Designing a minibinder against a thioredoxin domain-containing protein

The target, a thioredoxin domain-containing protein from Nitrospirota: MAGTVEDVRDENYKEFTDSPGAVVAYGLATCEPCKTYDPILEETAAKFPGIKVGKAKMHVPGRCREIKKTHTFETYPTTHFFANGKLLLTREGVVEPAELAALISDHLTK

The starting binder, 65 residues long: SSAAAERMADQFERVTEHGSLRELRRMRRAVIRAREKGLLPAFTDDDYDELLQQLNILIAQAEAA

Backbone model:
């Protein structure tokens, strides 16, 4: 749903990341910085309604099995930036609102 | 059944996002019981290990808060 942070799982990952512009944050329930990232992601989704913004809850059993086979993360949160199925950028840690907006504007919008 | 595993996963998601310490402890007991009794054949041993590790960390965090 455009304008809000969507739940990203194995079932929708390909369709989600095949979008013209998609941002996926990967997190765990035990990751306290991931909690501070949640409102930043919501603000960003609202600011860029033409961009898919999603969160993959890597801690919930059975939801991200294929995602985990494709990607290994040393830290959480991690953010991926996709354009038309191509992974363009990776950022580790909480990305502050201004930087997240700039990355989207510079790489995912025309 | 895989439906039971999905219900457990949904419950875990809710409890880890919104649950009190009491709810986290109850969830941990339910997971331990399910493993001991083989109630969720769709869960691997690794699934159970990861789930319990997460619950133990969350419980410790909530106890320290």
């Amino acid at each position: 749903m455009a304008g809000t942070v969507e739940d990203v799982r194995d079932e929708n990952y390909k369709e989600f990341t095949d979008s013209p512009g998609a941002v996926v944050a990967y997190g765990l329930a035990t990751c306290e910085p991931c909690k501070t990232y949640d409102p930043i992601l919501e603000e960003t989704a609202a600011k860029f309604p033409g961009i898919k913004v999603g969160k993959a809850k890597m801690h919930v059993p059975g939801r991200c099995r294929e995602i985990k086979k494709t990607h290994t993360f040393e830290t959480y949160p991690t953010t991926h930036f996709f354009a038309n199925g191509k992974l363009l950028l990776t950022r580790e840690g909480v990305v502050e609102p201004a930087e997240l907006a700039a990355l989207i504007s510079d790489h995912l919008t025309k | 059944s895989s439906a039971a595993a999905e219900r457990m996963a949904d419950q875990f998601e809710r409890v880890t996002e919104h649950g009190s310490l009491r709810e986290l402890r109850r969830m941990r007991r339910a997971v331990i019981r399910a493993r001991e009794k083989g109630l969720l054949p769709a869960f691997t041993d690794d699934d159970y290990d990861e789930l319990l590790q997460q619950l133990n960390i969350l419980i410790a965090q909530a106890e320290a808060a």

The site centres on two target loops, one carrying Ala29 and Thr30, the other His59, Val60, Pro61 and Gly62. Around them lie charged target residues, including Glu32, Lys57, Arg63 and Arg65. The binder meets this surface mainly with its first and third helices.

Every structure and every effect on binding described here is a computed prediction, not a measurement. Each trial makes one or more swaps in the working design, the highest-ranked binder so far, and is compared with it.

1. What does D47E do in the third helix, where binder Asp47 forms a salt bridge with target Arg65? The swap is predicted to improve binding and enters the working design. Glu47 keeps the bridge and adds a hydrogen bond to the backbone of target Gly62, while the backbone of binder Ala42 gains one to Arg65. The extra methylene probably lets the same charge reach more partners.

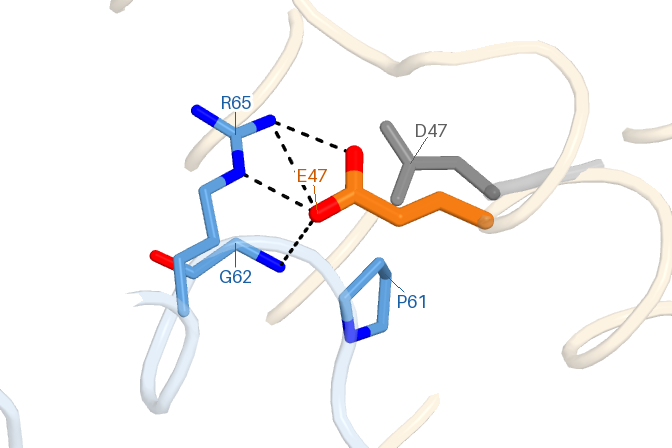
D47E is shown near target Pro61, Gly62 and Arg65, with the old side chain gray, the new one orange and target residues blue. Only one of the repeated predictions is pictured each time, with dashes for its possible hydrogen bonds; some don't hold up in repeat predictions, and the text doesn't count them.

2. Binder Gln61, further along that helix, now only grazes target Thr30 and Glu32, so how does Q61R fare? It ranks higher and is kept. Arg61 hydrogen-bonds to the Thr30 backbone and forms a salt bridge with Glu32. A long, positive side chain plausibly suits this acidic edge, though the trial does not show that charge is the cause.

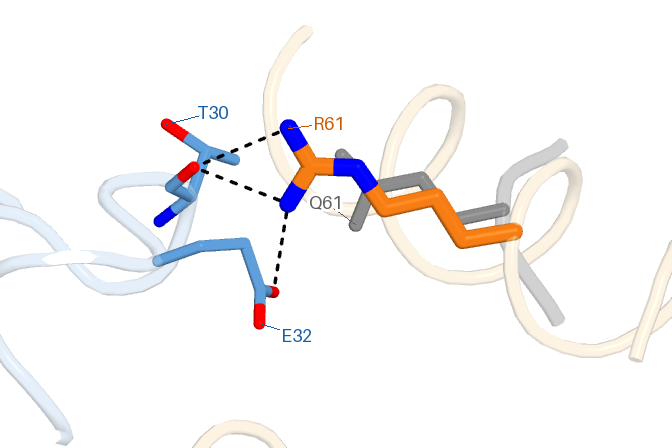
Q61R appears beside target Thr30 and Glu32.

3. In the first helix, binder Ala9 rests against target Pro61; what follows from A9W? The result is a large predicted loss, and alanine stays. Trp9 still touches Pro61, so the contacts alone do not explain the drop. A likely reading is that the bulky indole fits poorly in a space suited to a methyl group.

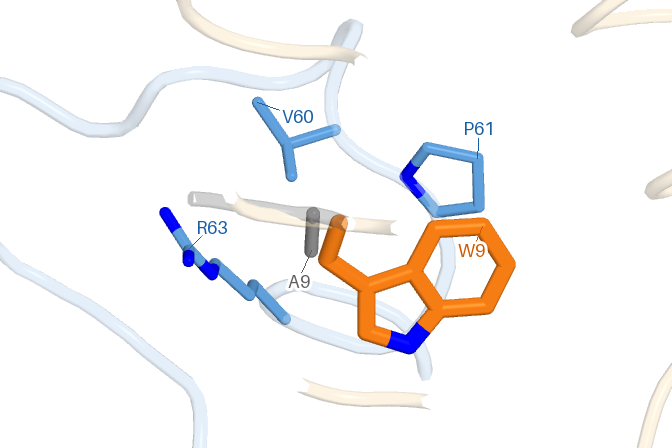
A9W is drawn with target Val60, Pro61 and Arg63.

4. Does E17D matter, given the salt bridge from first-helix Glu17 to target Lys57? The ranking hardly moves, and the working design keeps glutamate. Asp17 makes the same bridge, perhaps because the flexible lysine can meet an acid of either length.

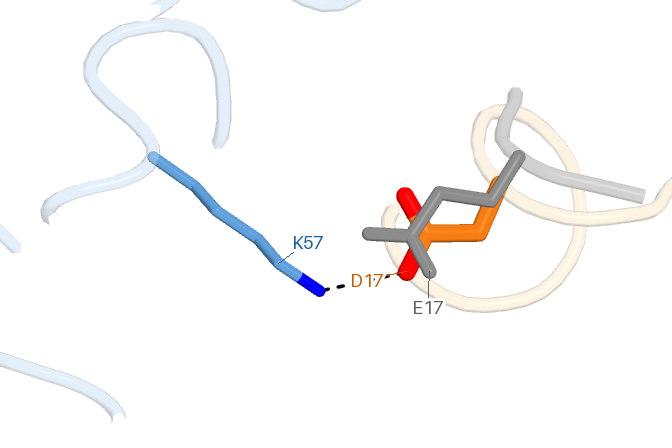
E17D is shown with target Lys57.

5. What happens when E50I replaces binder Glu50, a third-helix residue paired by charge with target Lys68? Predicted binding is about the same, and the swap is set aside. Ile50 lies against target His59 instead. Elsewhere, binder Glu47 meets target Pro61, binder Gln54 hydrogen-bonds to the backbone of target Ala29, and binder Arg61 leans on target Thr30. These additions may simply offset the lost salt bridge.

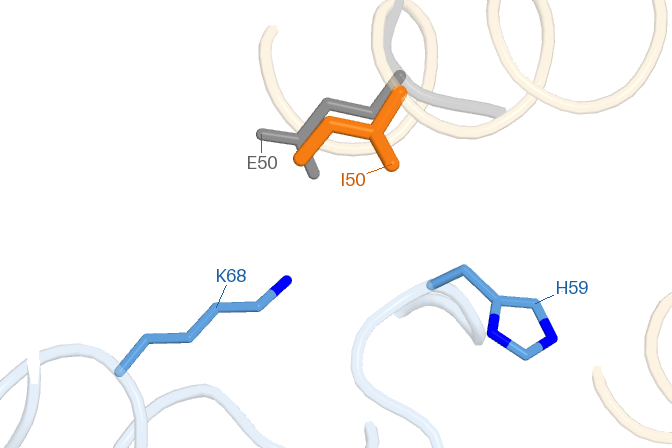
E50I appears with target His59 and Lys68.

6. Binder Leu51, also in the third helix, sits against target Pro61, so what comes of L51M? It is expected to enhance affinity and is carried forward. Met51 touches the same proline, binder Glu17 settles against target Lys57, and binder Thr16 and Leu58 lose touch with target Ala29. These shifts offer no clear explanation, although unbranched, flexible methionine may follow the proline ring more closely.

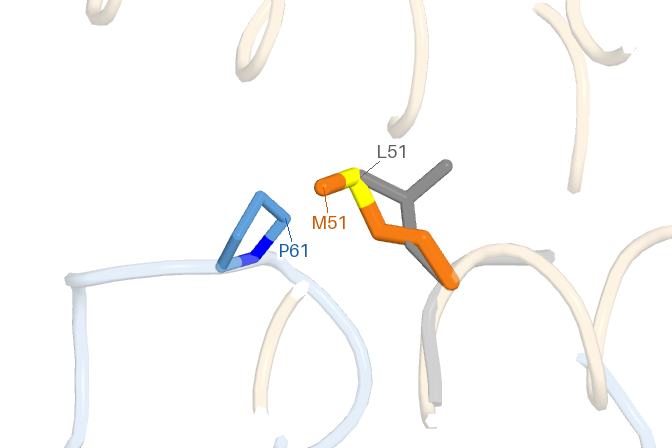
L51M is drawn next to target Pro61.

7. With Met51 in place and binder Ala9 still against target Pro61, how does A9W turn out? It ranks far lower and is dropped. Trp9 spreads across target Val60, Pro61 and Gly62, but hydrogen bonds disappear between binder Glu47 and the Gly62 backbone, and between binder Gln54 and target Thr30. Both tryptophan trials suggest crowding, which here may disturb the seating of the third helix.

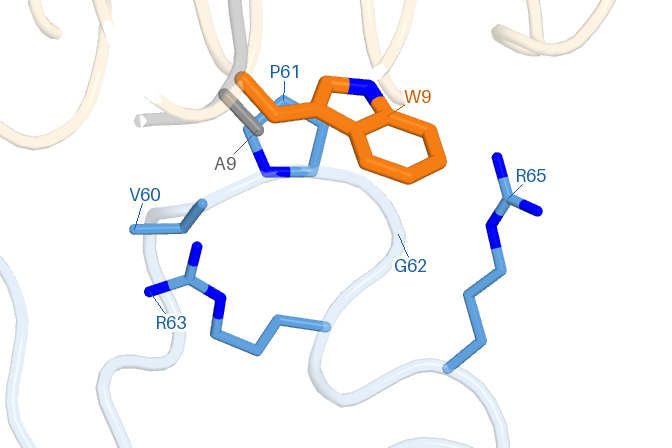
A9W is shown among target Val60, Pro61, Gly62, Arg63 and Arg65.

8. Binder Glu17 now lies along target Lys57 as well as pairing with its charge; what does E17S change? Little, by prediction, so Glu17 remains. Ser17 has no lasting contact with the target, while binder Leu58 regains target Ala29. Together with the aspartate result, this suggests that the bridge from position 17 contributes little.

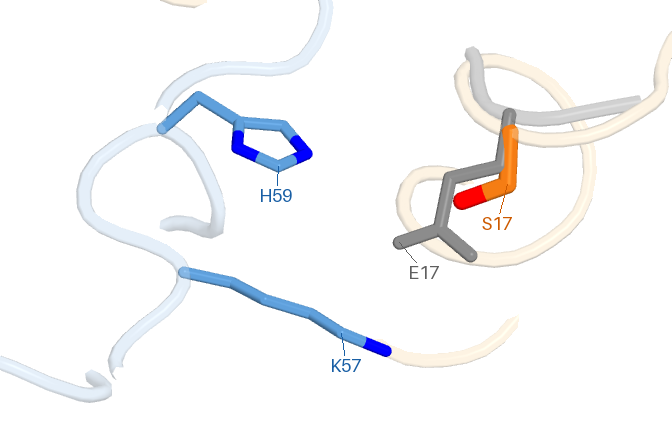
E17S appears near target Lys57 and His59.

9. How does the design respond to D10W, at a first-helix aspartate that forms a salt bridge with target Arg63? It ranks about level, and the swap is not kept. Trp10 finds no stable partner on the target. The bridge seems dispensable, and this position probably has room to turn a large ring away from the interface.

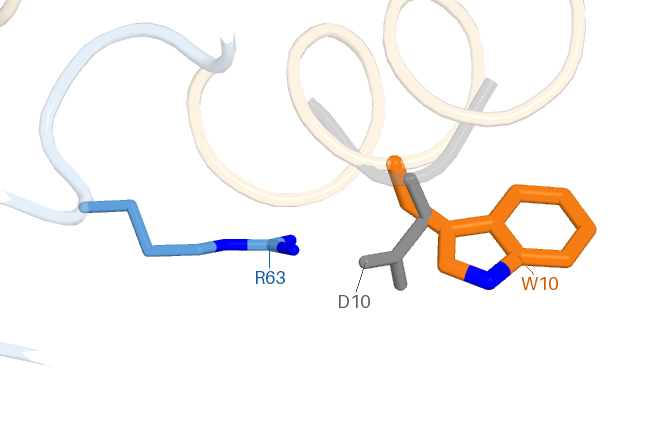
D10W is drawn with target Arg63.

10. What about A3R and E36R together, in the binder's first and second helices, where neither original residue holds a target contact? No real change in binding is predicted, and neither is adopted. The arginines also stay clear of the target, which probably explains why their added positive charge counts for so little.

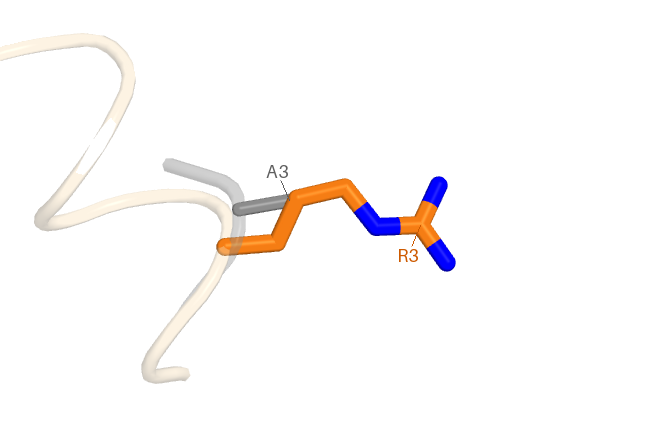
A3R is shown with no target residue close enough to draw.

11. Binder Glu13, in the first helix, touches target Lys57 and Val60, forms salt bridges with Lys57 and Arg63, and sits near the like charge of target Asp7, so which way does E13I go? It is predicted to impair binding, and glutamate stays. Ile13 retains only the Val60 contact. Binder Glu6 picks up bridges to target Arg9 and Arg63, and binder Thr16 returns to target Ala29, but binder Ala9, Phe12 and Glu17 lose their packing against target Pro61, Val60 and Lys57, respectively. An acid set between basic residues is apparently worth more than relief from repulsion by Asp7.

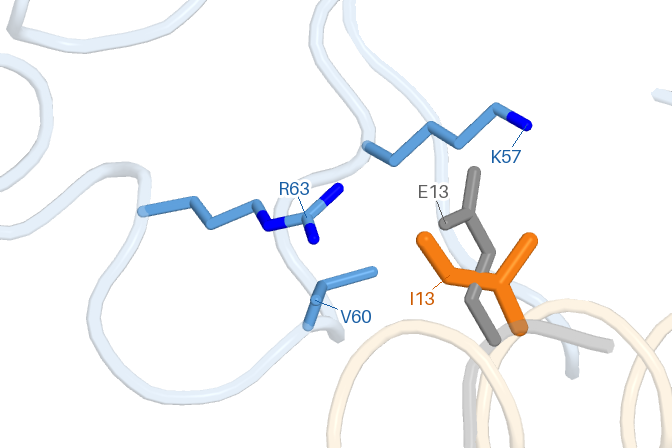
E13I appears with target Lys57, Val60 and Arg63.

12. Where third-helix Ile57 leans on target Thr30, what is the effect of I57S? Expected affinity is essentially unchanged, and isoleucine is retained. The smaller Ser57 only brushes Thr30. That packing may matter little because binder Gln54, Leu58 and Arg61 also gather around the threonine.

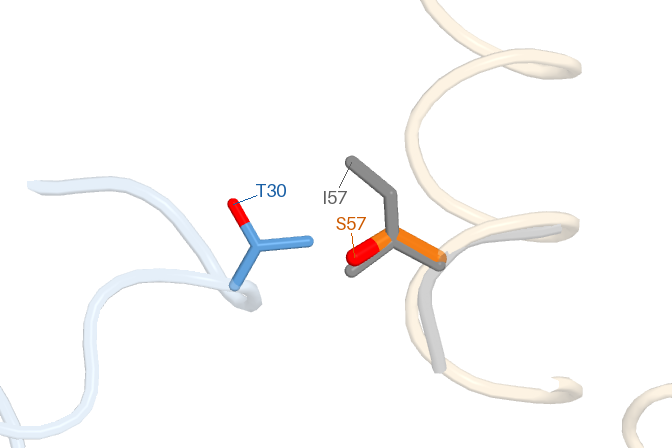
I57S is shown beside target Thr30.

13. What does reversing a charge with E50K do to binder Glu50, the salt-bridge partner of target Lys68, and to the ranking? The variant ranks about the same and is left behind. Lys50 makes no persistent target contact. As with isoleucine, giving up the bridge has no evident net cost, perhaps because water already satisfies these charges well.

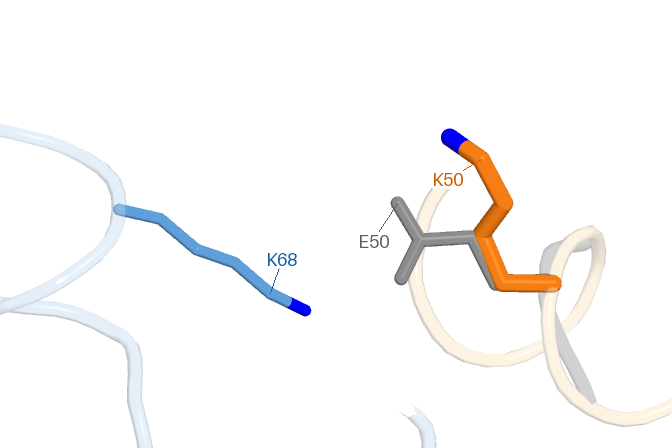
E50K is drawn with target Lys68.

14. Binder Arg61 hydrogen-bonds to the backbone of target Thr30 and pairs with target Glu32; how does R61L compare? The prediction is roughly a tie, so arginine stays. Leu61 keeps no steady hold on the target. Arginine outranked glutamine earlier, yet leucine matches it without those polar bonds, so the contacts do not fully explain this position's preferences.

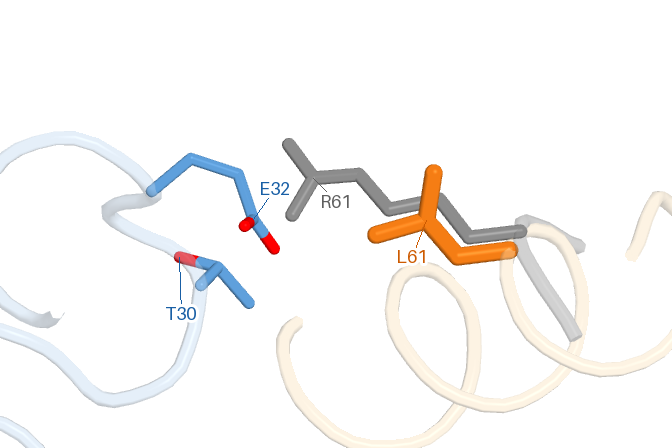
R61L appears near target Thr30 and Glu32.

15. What results from combining F43V and E50M, when binder Phe43 reaches from a loop to target Pro61 and binder Glu50 bridges to target Lys68? The pair brings a predicted gain, and both join the working design. Val43 just skims target Arg65, while Met50 rests on target His59. Binder Thr16 regains target Ala29 and binder Gln54 hydrogen-bonds to that alanine's backbone, though binder Glu17 no longer lies against target Lys57. Covering His59 may contribute, but isoleucine did so without a gain, and neither swap can be credited alone.

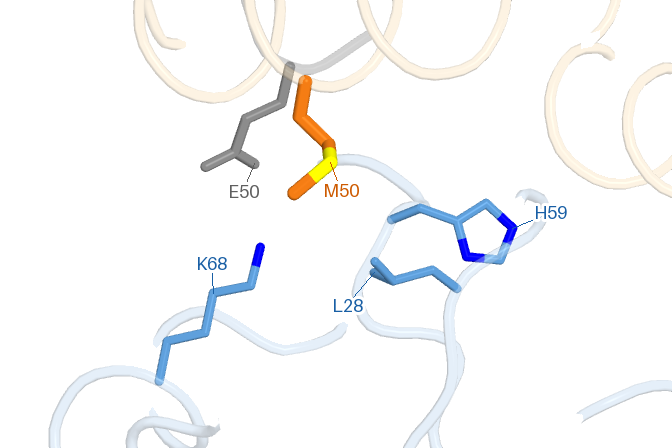
E50M is shown with target Leu28, His59 and Lys68.

16. Third-helix Gln54 hydrogen-bonds to the backbones of target Ala29 and Thr30 and to the Thr30 side chain, while nestling against Thr30 and His59, so what does Q54E do? Predicted binding holds steady, and glutamine remains. Glu54 reproduces all these contacts, which suggests that shape and the ability to accept hydrogen bonds matter more here than charge.

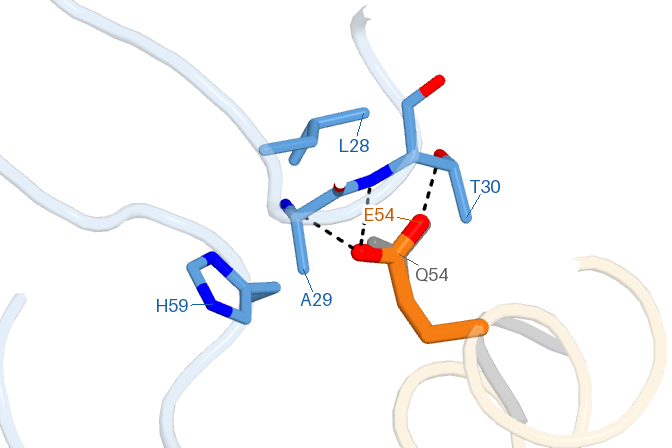
Q54E is drawn among target Leu28, Ala29, Thr30 and His59.

17. Binder Ala42, in the loop, hydrogen-bonds through its backbone to target Arg65; does A42Y shift the ranking? Not appreciably, and alanine is kept. Tyr42 preserves the bond and also lies against Arg65. A backbone bond needs no particular side chain, and the added packing may be too exposed to count for much.

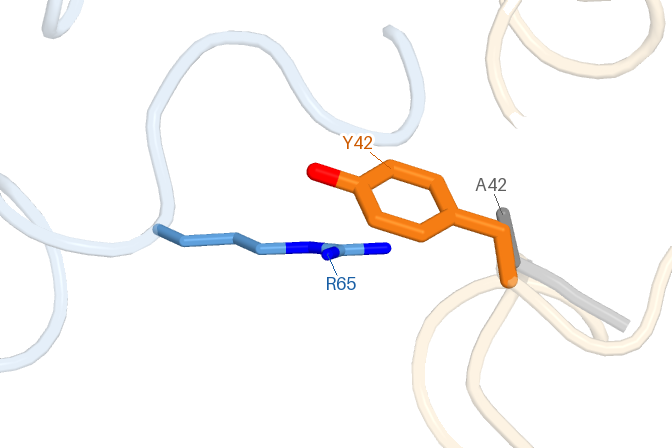
A42Y appears beside target Arg65.

The best design overall comes from trial 15. It carries D47E, Q61R, L51M, F43V and E50M, and ranks far higher than the start, with a confidently predicted interface.

Its sequence: SSAAAERMADQFERVTEHGSLRELRRMRRAVIRAREKGLLPAVTDDEYDMMLQQLNILIARAEAA

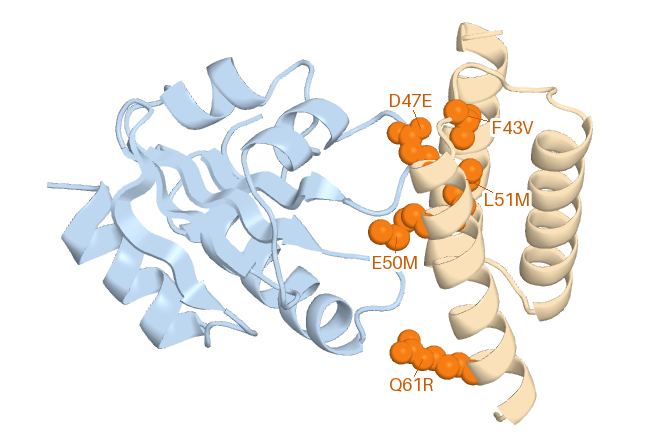
The whole final complex is shown with the target pale blue, the binder pale orange and the side chains that differ from the start as orange spheres.

The predictions favor a close, nonpolar fit around target His59, Val60 and Pro61. The binder supplies this with a small Ala9, an aromatic Phe12 and flexible methionines at 50 and 51. Of these, Met51 is predicted to help on its own, Met50 was tested only alongside Val43, and Phe12 was never varied.

They also favor acids facing the target's basic rim: binder Glu13 between target Lys57 and Arg63, and binder Glu47, long enough to reach both target Arg65 and the Gly62 backbone. At the target's Ala29 and Thr30 loop, glutamine or glutamate at binder position 54 supplies the hydrogen bonds. At binder position 61, arginine ranks above glutamine, though leucine does about as well.

Binder positions 10, 17, 42 and 57 tolerate the swaps tried, so a visible contact is not always an important one. What the predictions advise against is a bulky ring at position 9 and, less strongly, trading the acid at position 13 for a hydrophobic residue such as isoleucine.